# Reshaping a nanobody against a helix-turn-helix protein

The starting design was a 124-residue nanobody modelled against a helix-turn-helix domain-containing protein from Planctomycetia.

Target sequence: MNAIPRPDAASTGLEPPLSIDDLAAALACSRRLVERMRAAGKMPPPDLRVGKMPRWKRSTLVRWIAEGGGS

Starting nanobody: QVQLVESGGGLVQPGGSLRLSCAASGFTISTPVMAWFRQAPGKEREGVSWLVSRFDVITYVDSVKDRFTISRHNANNTVYLQMNMLKPEDTAIYYCAALYRIIGYRGEENYDYWGQGTQVTVSS

In silico complex, binder last:
């Protein structure tokens, strides 16, 4: 199965989406806290999944932080 | 370990400008959030501006938007608050604060380190 070629991330300026571990590191907190926040509905929903693994775009986090970052 | 020292406050006429500085002393610790808070006489302390450096997010309380600008100079580990078009209601003690996490950064109760404050007086 040949999917439509995805755009080159460098040419679009997109960065790879963040895993849960990437998110925790970027937010300067533990993965456990991120998962607790997710369970409480206090994190943005994932933008996509790789298999079962959730991913977030950096732009989603920028917007969420600008709105208060779970405050 | 981290110490925050505000400076640059003073007396200014309405419409004037001041630039506050917050020098972080200590070693090269990059705090995820730097913020300015203020407390006017008889009022609760309120957030003024937040800098979330890891995501390049800068936000302000609505009452100062377009008049105040927060910035950071990494070389000297200093955060600034440029205050333009000052009004008498901006009169307050201004505090620099640092938070070592991003979740909940708008809540003043979450902040780890606070400066001693610098007085800003805008007299009509």

All structures and outcomes here are computed predictions, untested by experiment. Residues are numbered sequentially along each chain, not by an antibody scheme.

The nanobody's CDR2 loop lay against the target's helices. Its Phe55 nestled among target Ala26, Arg58, Leu61, Val62 and Ile65, while its Val52, Val57 and Thr59 together covered target Ile65 and Ala66. In CDR3, Ile102 and Ile103 met a hydrophobic patch around target Leu27, and Gly104, Tyr105 and Arg106 hydrogen-bonded along the target's C-terminal stretch. From CDR1, Pro32 rested on target Ala28.

Each mutant was built on the best design so far, called the reference, and compared with it.

## R54D

Replacing Arg54 in CDR2 with aspartate left the ranking about level, and the reference stayed. The hydrogen bond to the backbone of target Ala25 disappeared, while the one from the binder's backbone to target Arg58 survived. The lost bond apparently counted for little.

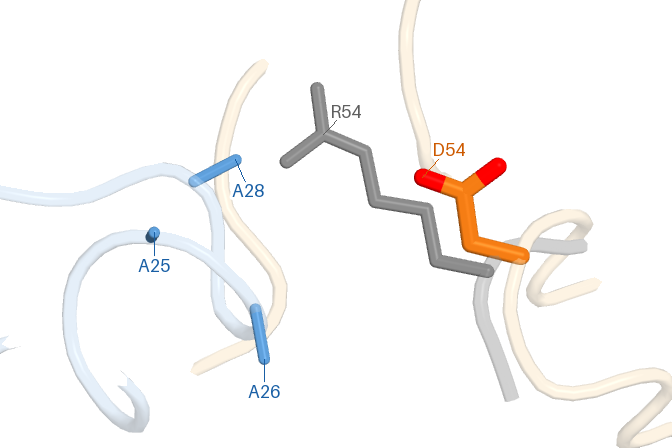
R54D, with the old side chain in gray, the new one in orange, and target Ala25, Ala26 and Ala28 in blue. Each close-up shows one of several predicted models, with close polar atoms joined by dashes; the text counts only contacts that most of the models share.

## V52I

The CDR2 substitution V52I made no appreciable difference in silico and was not kept. Isoleucine is one carbon larger than valine, but both leaned on target Ile65 and reached nothing else.

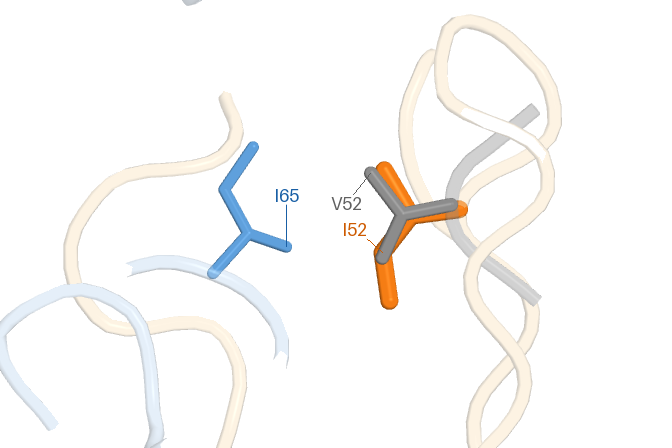
V52I beside target Ile65.

## Y100K

With Y100K in CDR3, the modelled interface improved, and this mutant became the reference. Tyrosine and lysine alike only grazed target Ala28. Binder Arg54 did settle against that alanine, but the contacts at position 100 do not explain the gain.

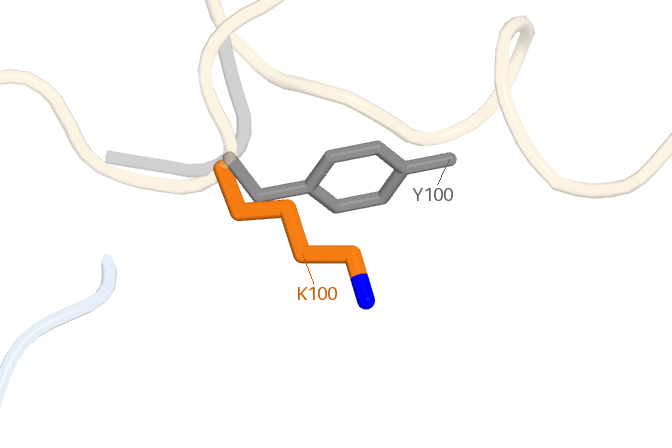
Y100K, with no target residue close enough to draw.

## R106Y

R106Y in CDR3 ranked far worse and was discarded. The arginine had hydrogen-bonded to the backbone of target Ala66, lain against Gly68 and Ser71, and bonded to Ser71 through its own backbone. The mutant could not be placed reliably. A flexible, positive side chain may suit this helix end, with its exposed carbonyls, better than a rigid ring.

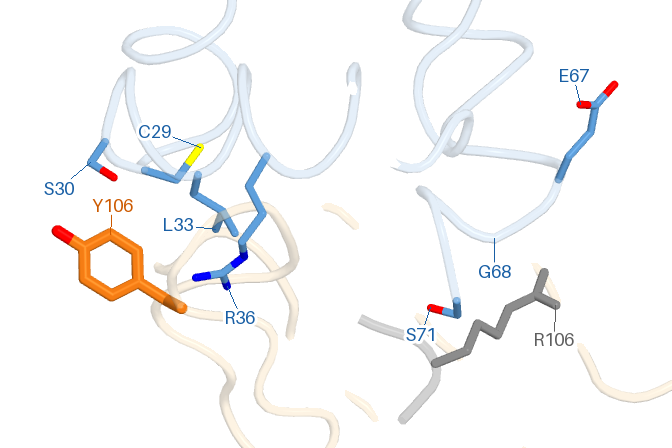
R106Y laid onto the reference pose, near target residues including Glu67, Gly68 and Ser71.

## G107R

Next along CDR3, G107R brought a predicted gain and was carried forward. Glycine had scarcely reached target Ser71, whereas arginine packed against it. That added contact may have outweighed the loss of a backbone hydrogen bond from binder Gly104 to the same serine.

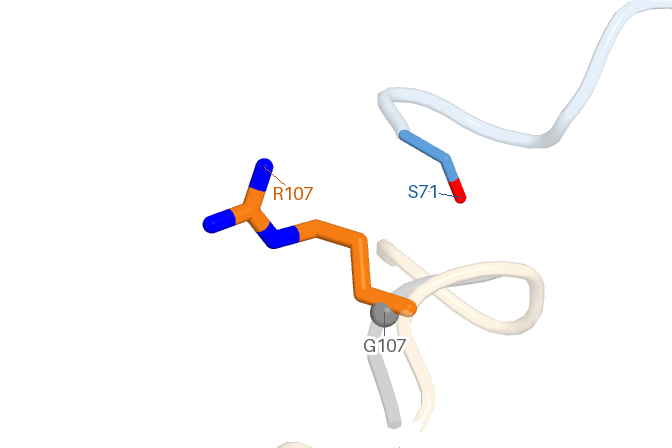
G107R beside target Ser71.

## I103L/R106I/R107E

The CDR3 mutant I103L/R106I/R107E underperformed badly in silico and was dropped. Leu103 stayed in the hydrophobic patch, trading target Cys29 for Trp64. Ile106 retained target Gly68 but neither of the arginine's hydrogen bonds, and Glu107 only brushed Ser71. CDR2 lost contacts too. Given R106Y, position 106 is a plausible culprit, though the three effects cannot be separated.

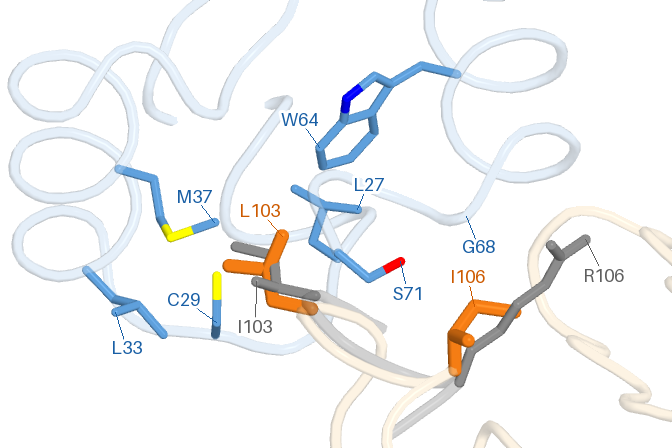
I103L/R106I with target Leu27, Cys29, Leu33, Met37, Trp64, Gly68 and Ser71.

## V52I/G104M

V52I/G104M was superior by the score, and both substitutions entered the reference. Ile52 touched target Ile65 as valine had. In CDR3, Met104 preserved the backbone-to-backbone hydrogen bond with target Gly69 and added packing against Gly70 and Ser71. Binder Tyr105 gained hydrogen bonds to target Gly68, while it and Arg106 lost theirs to Ser71. Since V52I alone had been neutral earlier, methionine is the likelier contributor.

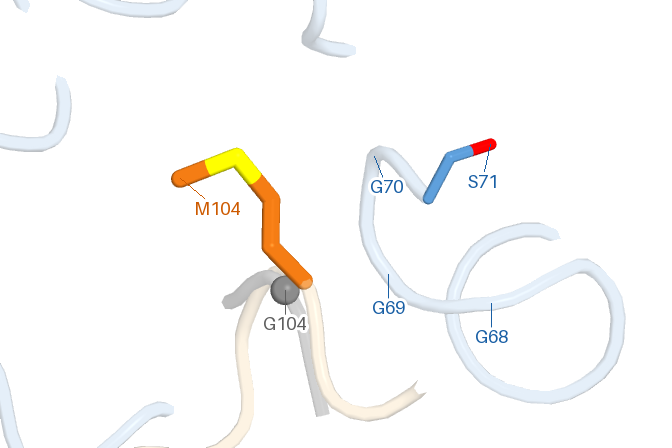
G104M alongside target Gly68, Gly69, Gly70 and Ser71.

## P32Y/R54K/M104Y

Spanning all three CDRs, P32Y/R54K/M104Y ranked better and took over as the reference. Position 32 had no stable target contact before or after. Lys54 kept a hydrogen bond to the backbone of target Ala26 and packed there, but gave up the bond to Ala25.

Tyr104 held the methionine's contacts and also reached target Met37 and Lys42, while binder Ile103 picked up Cys29. A broad ring bridging the target's tail and helical body could explain the gain, but no mutant isolated it.

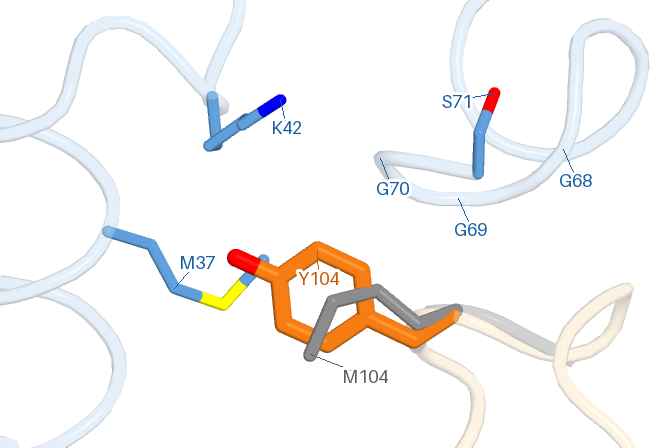
M104Y with target Met37, Lys42 and Gly68 through Ser71.

## R107D

Reversing a CDR3 charge with R107D was roughly neutral by the score, so arginine remained. Aspartate removed the like-charge pairing with target Lys42 but nearly lost touch with Ser71, and binder Arg106 regained hydrogen bonds to target Ala66 and Ser71. These changes may have cancelled out; a positive charge at 107 did not seem necessary.

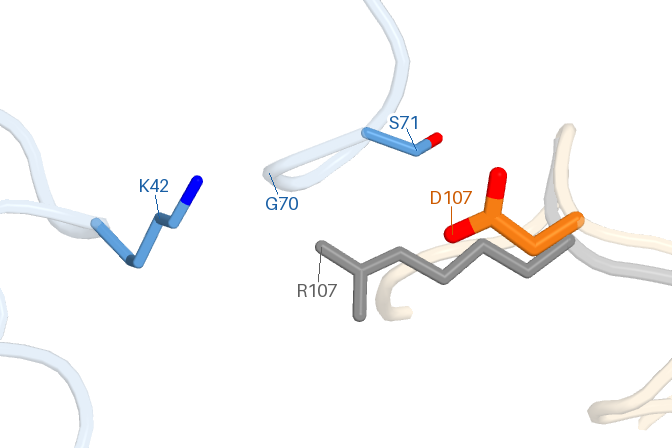
R107D near target Lys42, Gly70 and Ser71.

## K54P/I102K/Y104G

The modelled interface deteriorated with K54P/I102K/Y104G, which was set aside. Pro54 let go of target Ala26. Lys102 kept its backbone bond and packing with target Leu27 but lost Ile65, and Gly104 retained only the backbone bond to Gly69. Both CDR3 backbone pairings survived, so lost side-chain packing is a reasonable explanation, though no single substitution can be blamed.

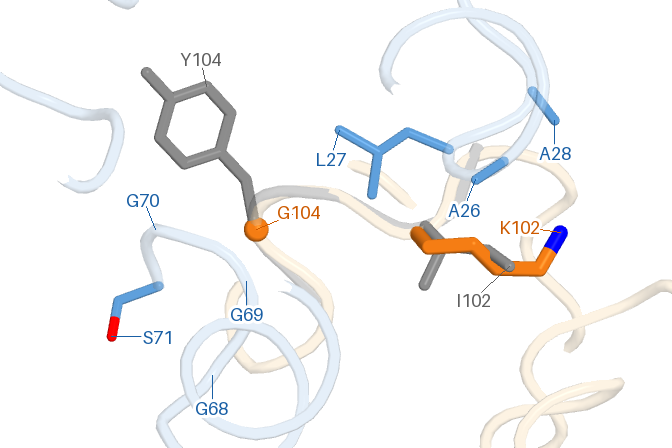
I102K/Y104G with target Ala26 through Ala28 and Gly68 through Ser71.

## Y105R

Y105R in CDR3 produced a large predicted loss and was rejected. Tyrosine had lain across target Ile65, Gly68 and Gly69, hydrogen-bonding to the backbone of the first two. With arginine, no dependable pose emerged. Glycines leave the backbone exposed, and a flat ring probably covers such a surface better than a charged chain.

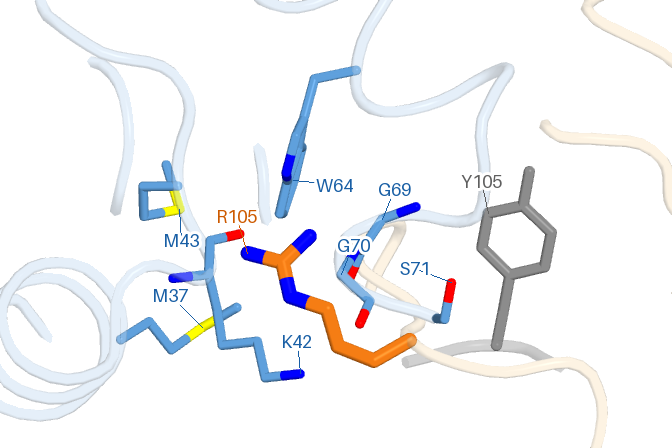
Y105R laid onto the reference pose, near target residues including Trp64, Gly69 and Gly70.

## F55R

The CDR2 mutant F55R was far inferior by the score, leaving the reference unchanged. Phenylalanine had sat among target Ala26, Leu61, Val62 and Ile65, while the mutant's placement was uncertain. Those side chains are all nonpolar and would offer little compensation for burying a charge.

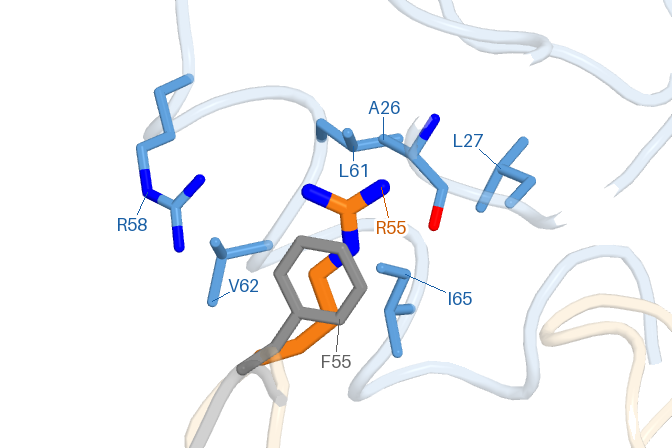
F55R laid onto the reference pose, among target Ala26, Leu27, Arg58, Leu61, Val62 and Ile65.

## Y105R/R107Q

Y105R/R107Q ranked far worse and was not retained. Glutamine removed the positive charge that had sat by target Lys42 and Ser71, but the ring covering Ile65, Gly68 and Gly69 was gone too, and the model found no convincing arrangement. Y105R alone had done similar damage, so it probably accounts for this result.

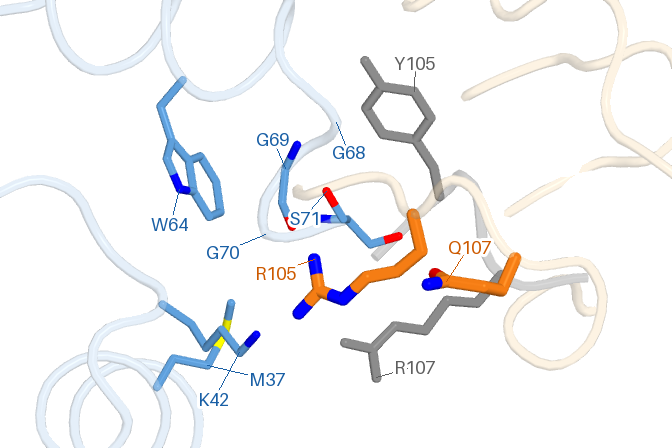
Y105R/R107Q laid onto the reference pose, with target Met37, Lys42, Trp64 and Gly68 through Ser71.

## I103W/Y105Q

Under I103W/Y105Q, the modelled interface deteriorated sharply, and the reference stood. Trp103 touched the same target residues as isoleucine. Gln105 still hydrogen-bonded to target Ile65 and Gly68 but no longer packed against Ile65 or Gly69. Elsewhere, hydrogen bonds formed while binder Lys54, Phe55 and Arg101 lost packing. Polar contacts seemingly could not replace a close fit, although the bulky tryptophan may share responsibility with the missing tyrosine.

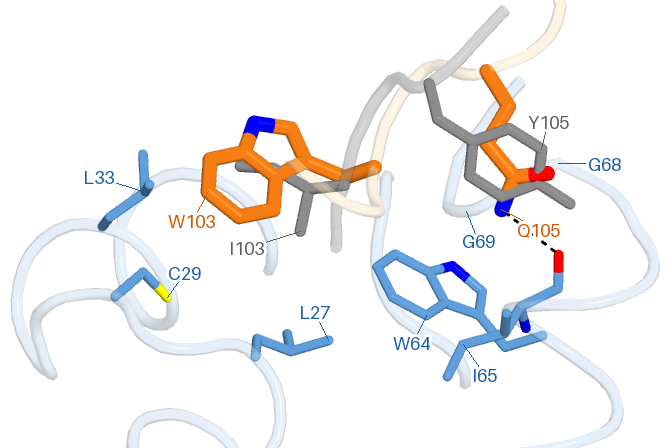
I103W/Y105Q with target Leu27, Cys29, Leu33, Trp64, Ile65, Gly68 and Gly69.

## R106G

Removing a CDR3 side chain with R106G caused a steep predicted loss, so arginine stayed. In this reference it had packed only against target Gly68, and glycine merely skimmed Ser71. Binder Ile103 also lost target Cys29, and binder Tyr104 lost Lys42. Arginine may therefore help hold the loop in shape, which a flexible glycine would do poorly.

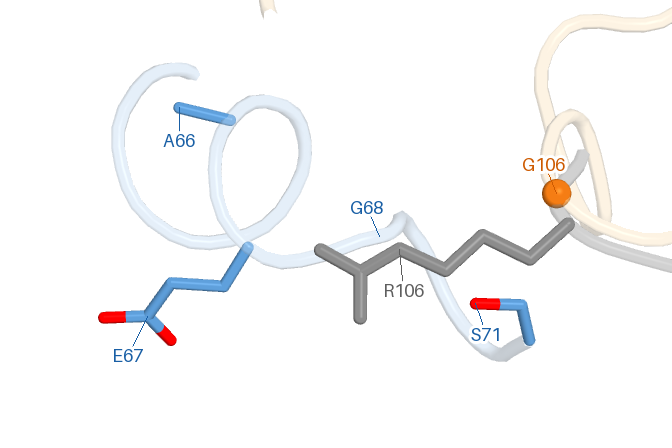
R106G near target Ala66, Glu67, Gly68 and Ser71.

## I52L/Y105N

I52L/Y105N fell far below the reference in silico and went no further. Ile52 had been only in glancing contact with target Ile65, whereas Tyr105 had packed and hydrogen-bonded at the start of the tail. The mutant had no trustworthy pose. Losing the ring is the likelier cause, though I52L was never tested alone.

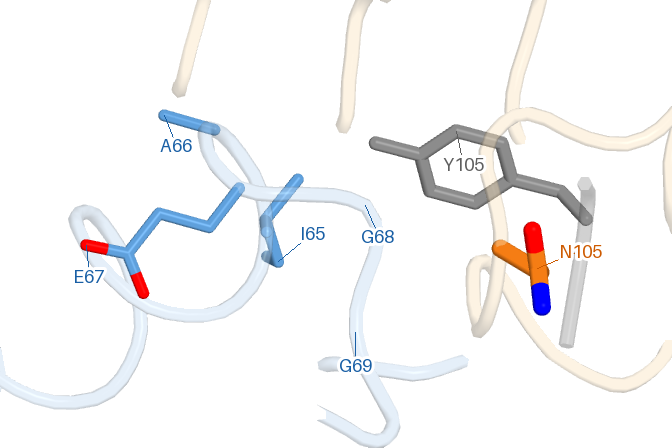
Y105N beside target Ile65 through Gly69.

## V57M

V57M in CDR2 ranked about even with the reference and was not adopted. Valine had touched only target Ala66, while the longer methionine also reached Val62 and Ile65, and hydrogen bonds appeared elsewhere. The contacts do not explain why this brought no gain.

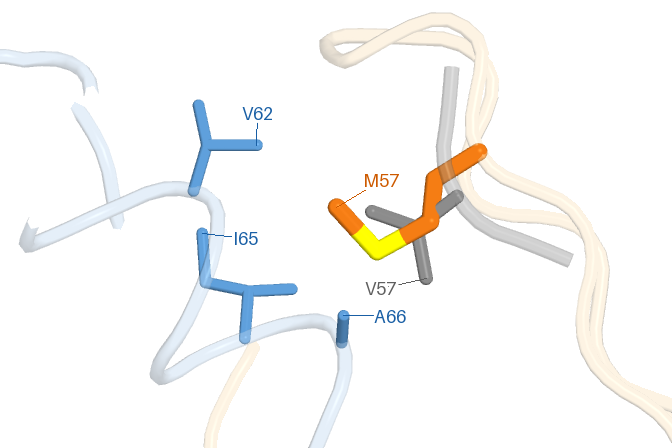
V57M with target Val62, Ile65 and Ala66.

## The resulting design

The best design overall carried P32Y/V52I/R54K/Y100K/G104Y/G107R. It ranked far better than the start, and its interface was predicted with confidence.

Final nanobody: QVQLVESGGGLVQPGGSLRLSCAASGFTISTYVMAWFRQAPGKEREGVSWLISKFDVITYVDSVKDRFTISRHNANNTVYLQMNMLKPEDTAIYYCAALKRIIYYRREENYDYWGQGTQVTVSS

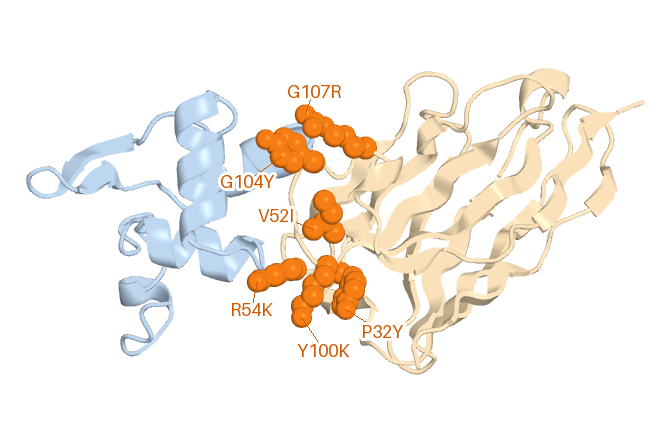
The final complex, with the target in pale blue, the binder in pale orange and side chains that differ from the start as orange spheres.

## What this target wants from a binder

The predictions favor nonpolar side chains against the target's helices: binder Phe55 on target Ala26, Leu61, Val62 and Ile65, and binder Ile102 and Ile103 around target Leu27. Along the glycine-rich tail, they favor binder Tyr105, which combines a flat ring with hydrogen bonding, flanked by Arg106 and probably a large side chain such as tyrosine at 104. Backbone pairings from binder positions 102 and 104 to target Leu27 and Gly69 run alongside this packing.

Binder positions 52, 54, 57 and 107 tolerated alternatives, although arginine outranked glycine at 107, as lysine did tyrosine at 100. The changes to avoid are a charge at 55 and replacement of Tyr105 or Arg106: every mutant that did one of these ranked far worse. Extra contacts alone did not guarantee a predicted gain, least of all when existing packing was given up.